Designing a nanobody against a pilus formation protein

The starting design is a 113-residue nanobody with no reliably modelled position on its target, a pilus formation protein N-terminal domain-containing protein from Burkholderiales. All structures here are computed, and every verdict on binding comes from a predicted interface rather than a measurement.

Target: MLAFGAPAGAQVGVRNFPSDALRATMVVVQPPEIRMDGRTMRLSPGARIFGTTNTVVLSASLVGQELTVNFVADGLGHAHQVWILTPAEAAEKRPRAGDQRNWRTSADGAN

Starting nanobody: QVQLQESGGGLVQPGGSLRLSCAASGTISSDDIMGWYRQAPGKERELVASILPRDRTYYAESVEGRFTISRDNVKNTLYLQMNSLKPEDTAMYYCRDRDRMSWGQGTQVTVSS

Modelled complex:
């Protein structure tokens, strides 16, 4: 049984993000140095940061701002793809970088 | 976990100045990322100024040139010097330690004619 409300326009301007992307508050300190949820991290050499219009934004232009993002890290733990979110996108619930519950799919991750 | 306590707010006339202080219960280092935010009635909380490692500072466009953020790592205190205050600067001002994701309780600044 599906209860339909007003479906028109609810998803306009909301991008699709990789299923493994995590939510964080990002501050660019001095590229490639960043903070994600207060933890030191680096942008990968080929990292791309997408603004709210889904165009690439230079990391140097973001220094000092506190930004709500979704991001994907590379195999070295560096941020590789980063999306600066619109308010509508930020309303979507998504695991945060430090959220241990999203890493407990097996028994040995929490112990 | 870190407690932050703002002070220095008050009532001031347009064109006046105030200096806000934020005392931290723990050590502040030159590597910490801290900031001042404000929230006016009916508006969302917004970034006013931030201080980053190596003393880099950043300001919202609406306050650039009028406000100065600084810190004193001996006193474990963050400051916001506010000059040339305008009625639109009226808000509750909050200190934030971004790395520890801590907020202070706020101090009210009212700029009235």
């Amino acid at each position: 049984m599906l209860a339909f409300g007003a479906p028109a326009g609810a998803q306009v301007g909301v991008r699709n993000f990789p299923s493994d992307a995590l939510r964080a508050t990002m501050v660019v300190v001095q590229p490639p140095e960043i903070r994600m949820d207060g933890r030191t991290m680096r942008l990968s050499p080929g990292a791309r940061i997408f603004g709210t219009t889904n165009t690439v934004v230079l990391s140097a232009s973001l220094v000092g701002q506190e930004l709500t993002v979704n991001f994907v890290a590379d195999g070295l733990g560096h941020a590789h793809q980063v999306w600066i979110l619109t308010p509508a996108e930020a309303a979507e619930k998504r695991p945060r970088a430090g959220d241990q519950r999203n890493w407990r799919t097996s028994a040995d991750g929490a112990n | 976990q870190v407690q932050l306590q703002e002070s220095g707010g008050g009532l001031v006339q347009p064109g006046g100045s105030l200096r806000l202080s934020c005392a931290a219960s723990g050590t502040i280092s030159s590597d910490d990322i801290m900031g001042w935010y404000r929230q006016a009635p009916g508006k969302e909380r917004e970034l006013v100024a931030s201080i980053l490692p190596r003393d880099r500072t950043y300001y919202a466009e609406s306050v650039e040139g009028r406000f100065t953020i600084s810190r004193d790592n001996v006193k474990n205190t963050l400051y916001l010097q506010m000059n040339s205050l305008k009625p639109e600067d009226t808000a509750m001002y909050y200190c934030r330690d971004r790395d520890r994701m801590s907020w202070g309780q706020g101090t009210q600044v009212t700029v009235s004619s």

Numbering runs sequentially along each chain, without an antibody scheme. Residues belong to the nanobody unless marked as the target's. Each variant is built from, and compared with, the best so far, called the working design.

1. Would the p.Pro53Gly and p.Arg56Glu variant bind less well than the starting design? Prediction: yes, less well. In CDR2, glycine loosens a backbone that proline restrains, and glutamate reverses a charge. Neither design docks reliably, so contacts cannot explain the drop. The starting design stays.

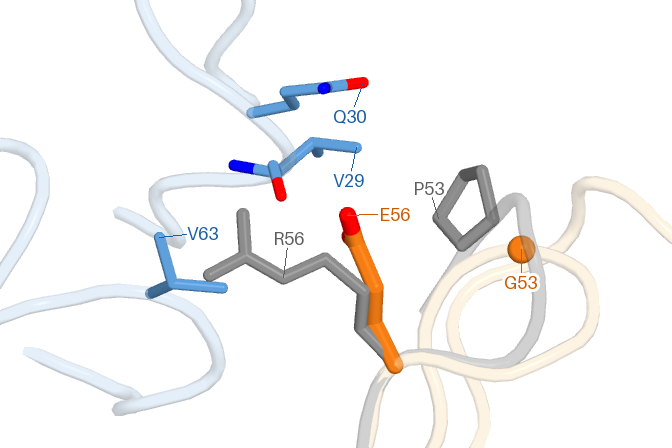
Overlay of p.Pro53Gly and p.Arg56Glu near target Val29, Gln30 and Val63, with old side chains gray, new ones orange and target residues blue. Here and below, any dashes link polar atoms that lie close in one sampled model; only those that persist from model to model count as bonds in the text.

2. What verdict would you give p.Asp31Thr with p.Tyr58Gly? Prediction: unfavourable; binding goes down. CDR1 loses a negative charge and CDR2 an aromatic ring. The placement remains too uncertain to supply a reason, and both substitutions are dropped.

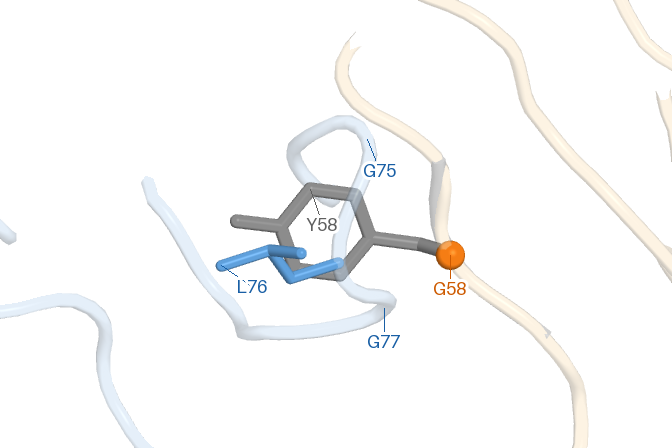
Overlay of p.Tyr58Gly near target Gly75, Leu76 and Gly77.

3. Do p.Ile33Val and p.Tyr58Val compromise binding? Prediction: no, they strengthen it. A credible pose appears, with Val33 in CDR1 resting against target Val27 and Arg35, and Val58 in CDR2 just grazing target Val63. A compact nonpolar side chain may suit the target's strand surface at Val27, though neither substitution is tested alone. This becomes the working design.

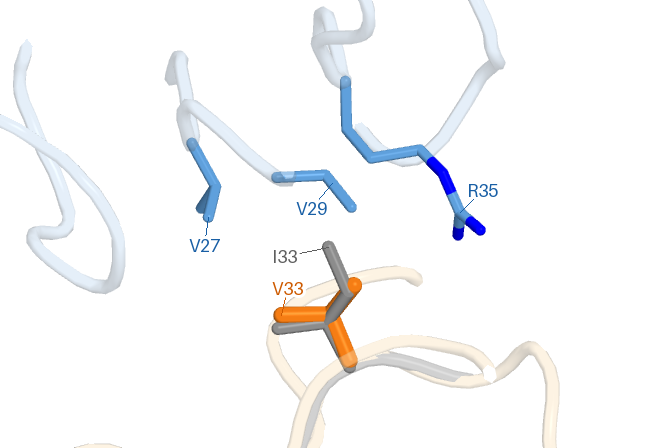
Overlay of p.Ile33Val beside target Val27, Val29 and Arg35.

4. What is the effect on binding of p.Arg98Ile with p.Asp99Glu, both in CDR3? Prediction: positive. Ile98 keeps arginine's contact with target Val27 and Glu66 but gives up its hydrogen bond to the backbone of target Gly64. Glu99 retains the salt bridge to target Arg35 and lies against that residue instead of target Gly38. Met101 gains contact with target Thr25, while Val33 leaves target Val27 and Arg54 loses its salt bridge to target Glu33. Removing a positive charge near target Arg35 may help. Both substitutions carry forward.

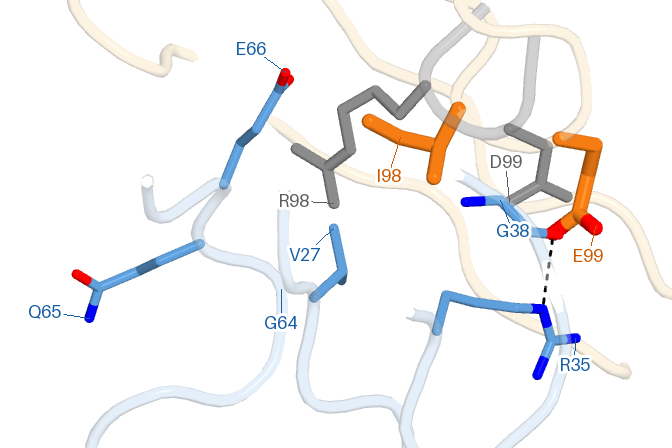
Close-up of p.Arg98Ile and p.Asp99Glu with target Val27, Arg35, Gly38, Gly64 and Glu66.

5. Would the p.Ser50Arg and p.Pro53Tyr variant bind less well than the working design? Prediction: yes, much less well. In CDR2, Ser50 sits against target Gly64 and hydrogen-bonds to its backbone, while Pro53 meets target Val29. The variant has no dependable pose, perhaps because these close approaches leave little room for larger side chains. It is set aside.

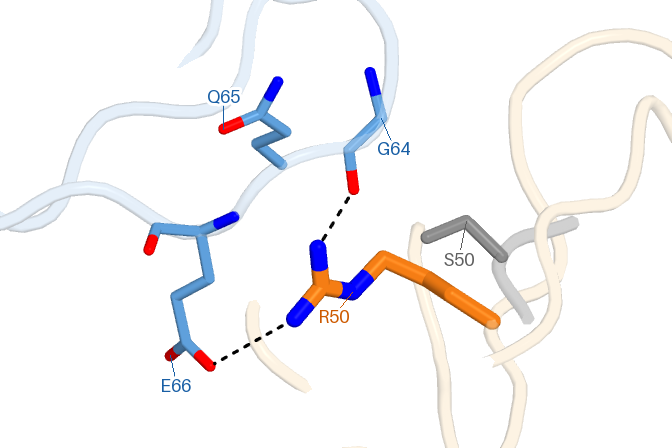
Close-up of p.Ser50Arg beside target Gly64, Gln65 and Glu66.

6. What is the verdict on p.Arg56Ser with p.Arg96Thr? Prediction: strongly unfavourable; binding falls steeply. Arg56 in CDR2 hydrogen-bonds to target Gln30, and Arg96 in CDR3 forms a salt bridge with target Glu66. The short, neutral replacements probably cannot do those jobs, and the model no longer places the nanobody reliably. Both arginines stay.

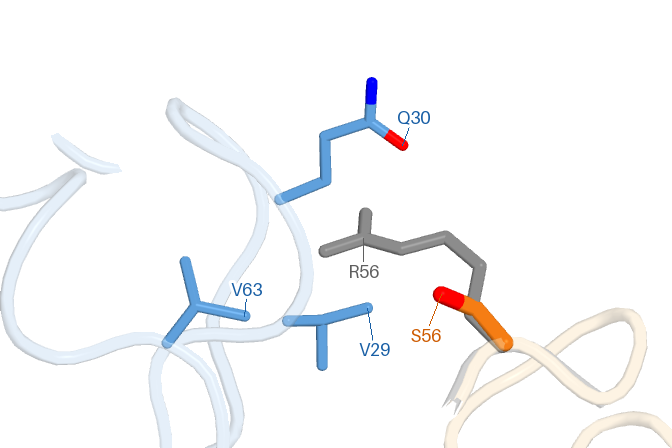
Overlay of p.Arg56Ser near target Val29, Gln30 and Val63.

7. Is binding compromised by p.Val33Phe with p.Arg56Tyr? Prediction: yes, severely. Val33's contact with target Arg35 and Arg56's hydrogen bond to target Gln30 give way to an uncertain pose. Phenylalanine may crowd the target's strands, or tyrosine may be a poor stand-in for flexible arginine. Neither is kept.

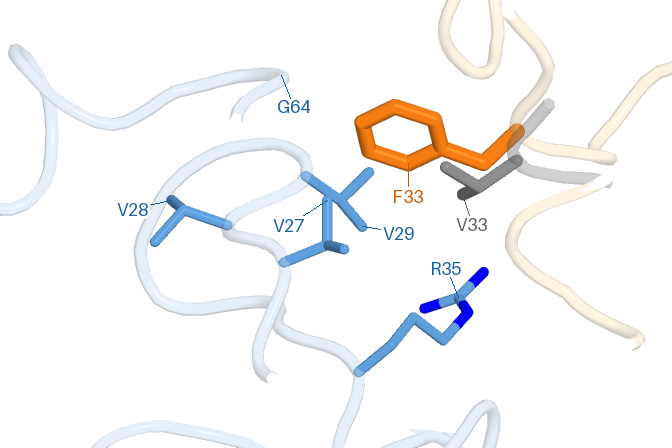
Close-up of p.Val33Phe with target Val27, Val28, Val29 and Arg35.

8. What effect, do p.Val58Tyr and p.Glu99Asp have on binding? Prediction: positive, and by a large margin. Both restore starting residues. Where valine only brushes target Val63, Tyr58 lies against target Gly64 and Gln65; a flat ring plausibly suits the exposed backbone at a glycine. Asp99 keeps the salt bridge to target Arg35 and regains target Gly38. Val33 returns to target Val27, and Arg54 pairs with target Glu33 again. These gains apparently outweigh lost packing between Ser50, Ile98 and Met101 and target Gly64, Val27 and Thr25, respectively. This is the new working design.

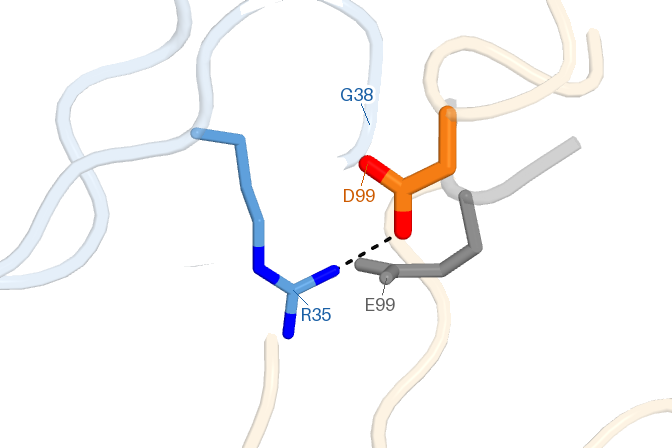
Close-up of p.Glu99Asp with target Arg35 and Gly38.

9. Would the p.Ile98Tyr and p.Asp99Glu variant bind less well than the working design? Prediction: yes, less well. Ile98 rests only on target Glu66, whereas Tyr98 also covers target Thr25, Val27, Arg35 and Gly38 and hydrogen-bonds to the backbone of target Thr25, Arg35, Asp37 and Gly38. Glu99 keeps the salt bridge but leaves target Gly38, and Val33 parts from target Arg35. Those losses may matter, but the contacts do not clearly explain the decline. The pair is dropped.

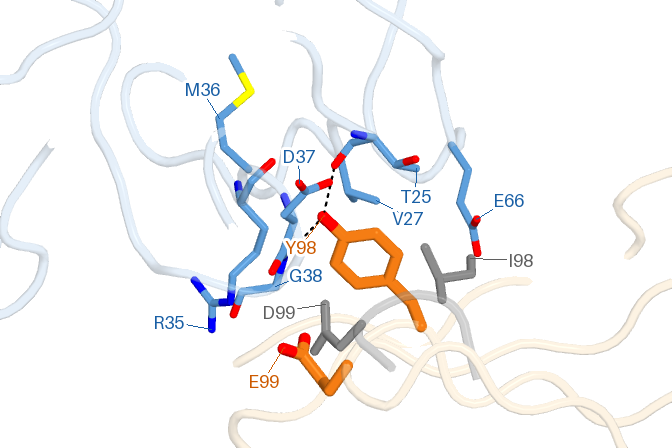
Close-up of p.Ile98Tyr and p.Asp99Glu with target Thr25, Val27, Arg35, Asp37, Gly38 and Glu66.

10. How would you judge p.Arg56Tyr with p.Arg96Ser? Prediction: very unfavourable; binding drops sharply. In the working design, Arg56 lies along target Gln30 and Arg96 pairs with target Glu66. The variant finds no trustworthy position. As in variant 6, losing the charge pair is a likely cause, but position 56 changes too. The working design stands.

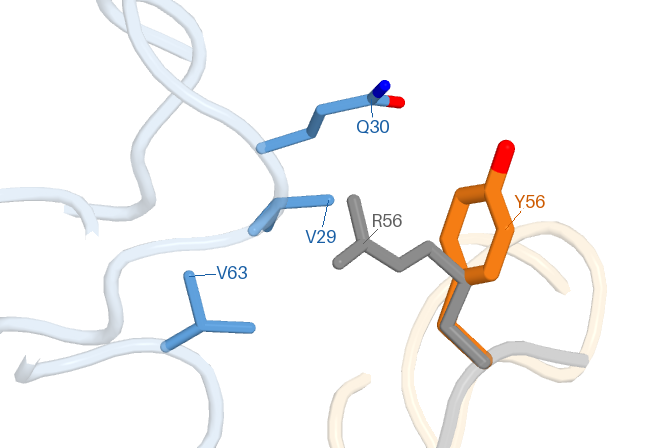
Overlay of p.Arg56Tyr near target Val29, Gln30 and Val63.

11. Do p.Ser50Ala and p.Tyr58Val weaken binding? Prediction: yes, greatly. Alanine lacks the hydroxyl that bonds to the backbone of target Gly64. Valine only skims target Val63 and Gly64, where tyrosine covers target Gly64 and Gln65. Ile98 gains target Val27, but Val33 loses it, and Asp99 leaves target Gly38. CDR2's grip on the target's Gly64 loop appears important, so Ser50 and Tyr58 stay.

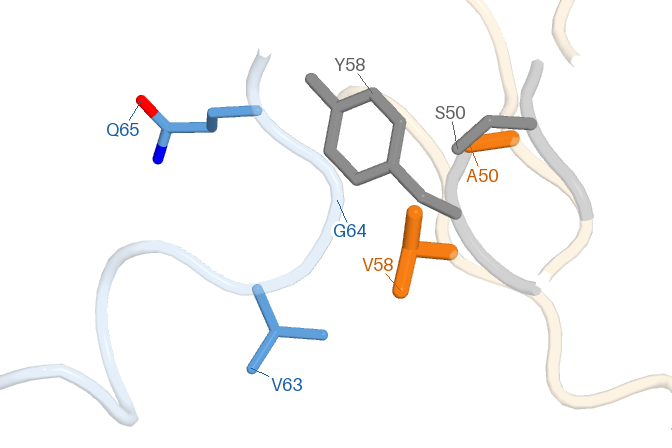
Close-up of p.Ser50Ala and p.Tyr58Val with target Val63, Gly64 and Gln65.

12. Which word describes the effect of p.Leu52Arg with p.Pro53Trp on binding? Prediction: negative, and strongly so. These CDR2 neighbours make nonpolar contacts, Leu52 with target Gly64 and Pro53 with target Val29. A long charged chain and a bulky double ring probably fit poorly here, and no convincing pose remains. Neither carries forward.

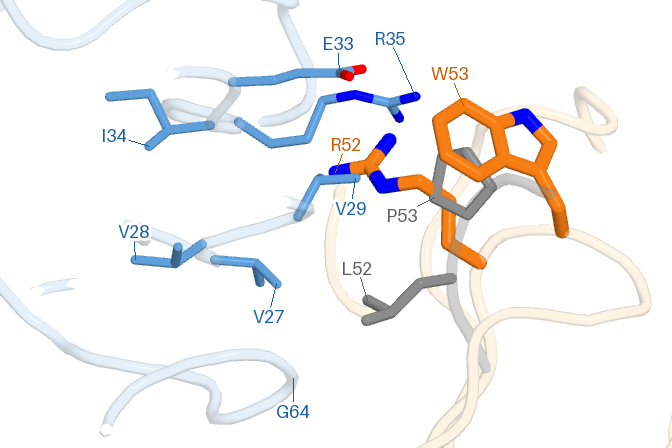
Overlay of p.Leu52Arg and p.Pro53Trp near target Val29, Glu33, Arg35 and Gly64.

13. Would the p.Ile98Phe and p.Asp99Ser variant bind less well than the working design? Prediction: yes, far less well. Phe98 extends beyond target Glu66 to target Thr25, Val27, Arg35 and Gly38. Framework Tyr37 also gains packing with target Glu66, and Ser50 with target Gly64. Neutral Ser99, however, loses the salt bridge to target Arg35 and hardly reaches target Gly38. The extra surface seemingly cannot replace that charge pair, and the variant is set aside.

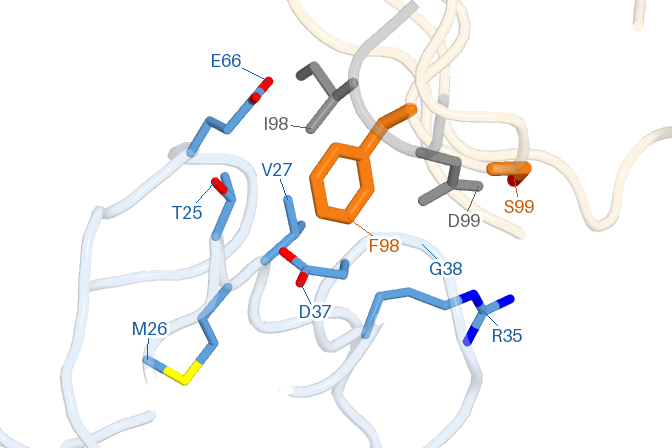
Close-up of p.Ile98Phe and p.Asp99Ser with target Thr25, Val27, Arg35, Gly38 and Glu66.

14. What verdict does p.Ile98Leu with p.Asp99Glu earn? Prediction: strongly unfavourable; binding goes well down. Leu98 keeps target Glu66 and adds target Val27, while Ser50 settles against target Gly64. As in variant 9, Glu99 holds its salt bridge but loses target Gly38, and Val33 leaves target Arg35. Glutamate's extra length may disturb the fit, though such modest shifts do not explain so large a fall. Ile98 and Asp99 remain.

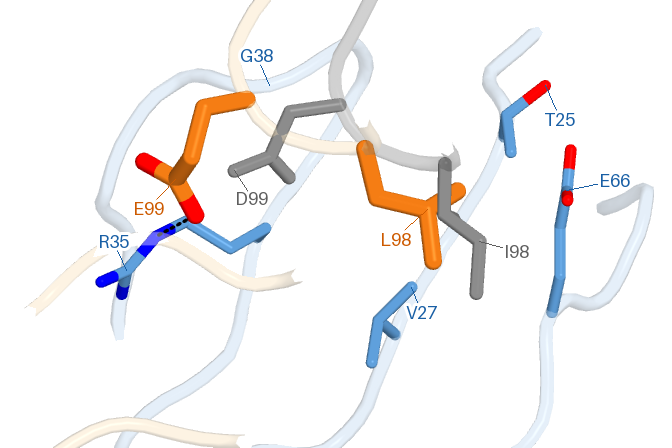
Close-up of p.Ile98Leu and p.Asp99Glu with target Val27, Arg35, Gly38 and Glu66.

15. Does binding suffer with p.Leu52Phe and p.Tyr58His? Prediction: yes, badly. Phe52 spreads from target Gly64 to target Val29 and Val63, while His58 trades tyrosine's packing for a hydrogen bond to the backbone of target Val63. Leu47 gains target Gly64, and Ile98 gains target Val27 and Arg35. Yet Val33 leaves target Val27, Ser50 loses its hydrogen bond, and Arg54 loses its salt bridge to target Glu33. The new contacts seem to displace more useful ones, and both substitutions are dropped.

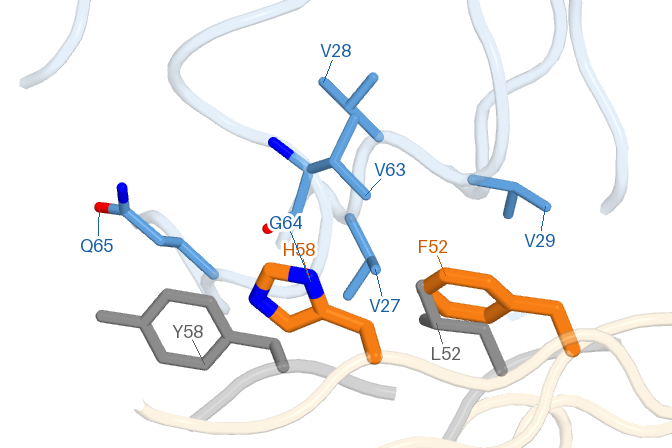
Close-up of p.Leu52Phe and p.Tyr58His with target Val29, Val63, Gly64 and Gln65.

16. How do p.Arg54Asp and p.Met101Leu affect binding? Prediction: negatively, by a wide margin. Arg54 in CDR2 pairs with target Glu33, while Met101 in CDR3 only brushes target Thr25, Asp37 and Arg96. The variant cannot be placed with confidence. Repulsion between Asp54 and target Glu33 is the likelier cause, although it is not isolated. The working design stays.

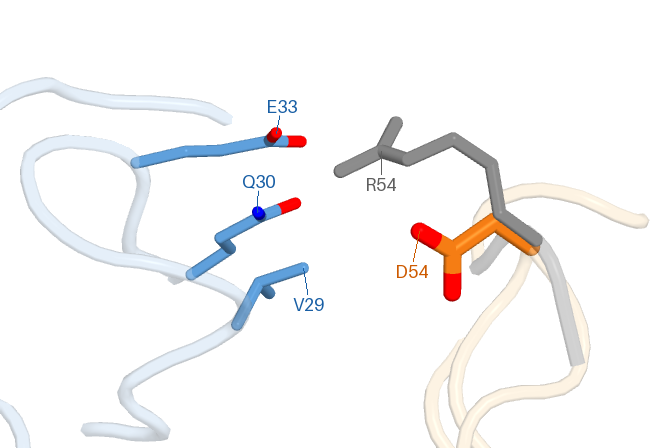
Overlay of p.Arg54Asp near target Val29, Gln30 and Glu33.

The best design overall is variant 8, which differs from the start only by p.Ile33Val and p.Arg98Ile. It has a confidently modelled interface and is predicted to bind far better.

Final nanobody: QVQLQESGGGLVQPGGSLRLSCAASGTISSDDVMGWYRQAPGKERELVASILPRDRTYYAESVEGRFTISRDNVKNTLYLQMNSLKPEDTAMYYCRDIDRMSWGQGTQVTVSS

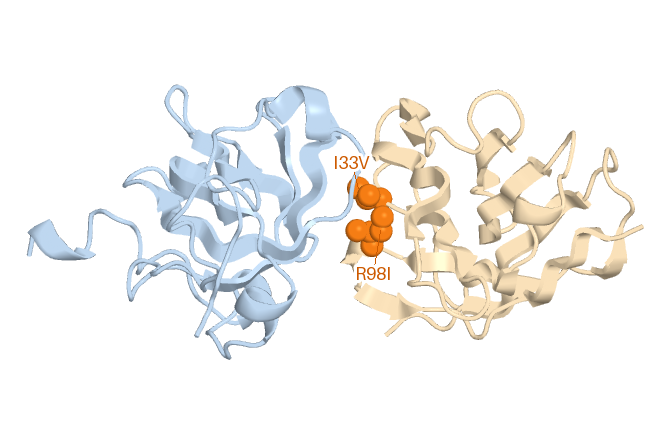
The final complex, with the target pale blue, the nanobody pale orange and the side chains that differ from the start as orange spheres.

On this target, the predictions favour matched charges around a compact, mostly nonpolar centre. Acidic Asp31 and Asp99 pair with target Arg35, with Asp31 adding a backbone hydrogen bond. Arg54 pairs with target Glu33, and Arg96 with target Glu66, which also takes a hydrogen bond from Tyr37. Modest nonpolar side chains fill the middle: Val33 at target Val27 and Arg35, Pro53 at target Val29, and Ile98 beside target Glu66. The target's Gly64 loop suits a small hydrogen-bond donor at 50, leucine at 52 and tyrosine at 58, while the long Arg56 reaches target Gln30.

Because every variant changes a pair of residues, preferences at single positions remain inferences. The predictions discourage removing or reversing the paired charges, lengthening Asp99, shrinking Tyr58, and adding bulk at 33, 50, 52 or 53. Aromatic rings at 98 touch more of the target, but neither variant carrying one improves predicted binding.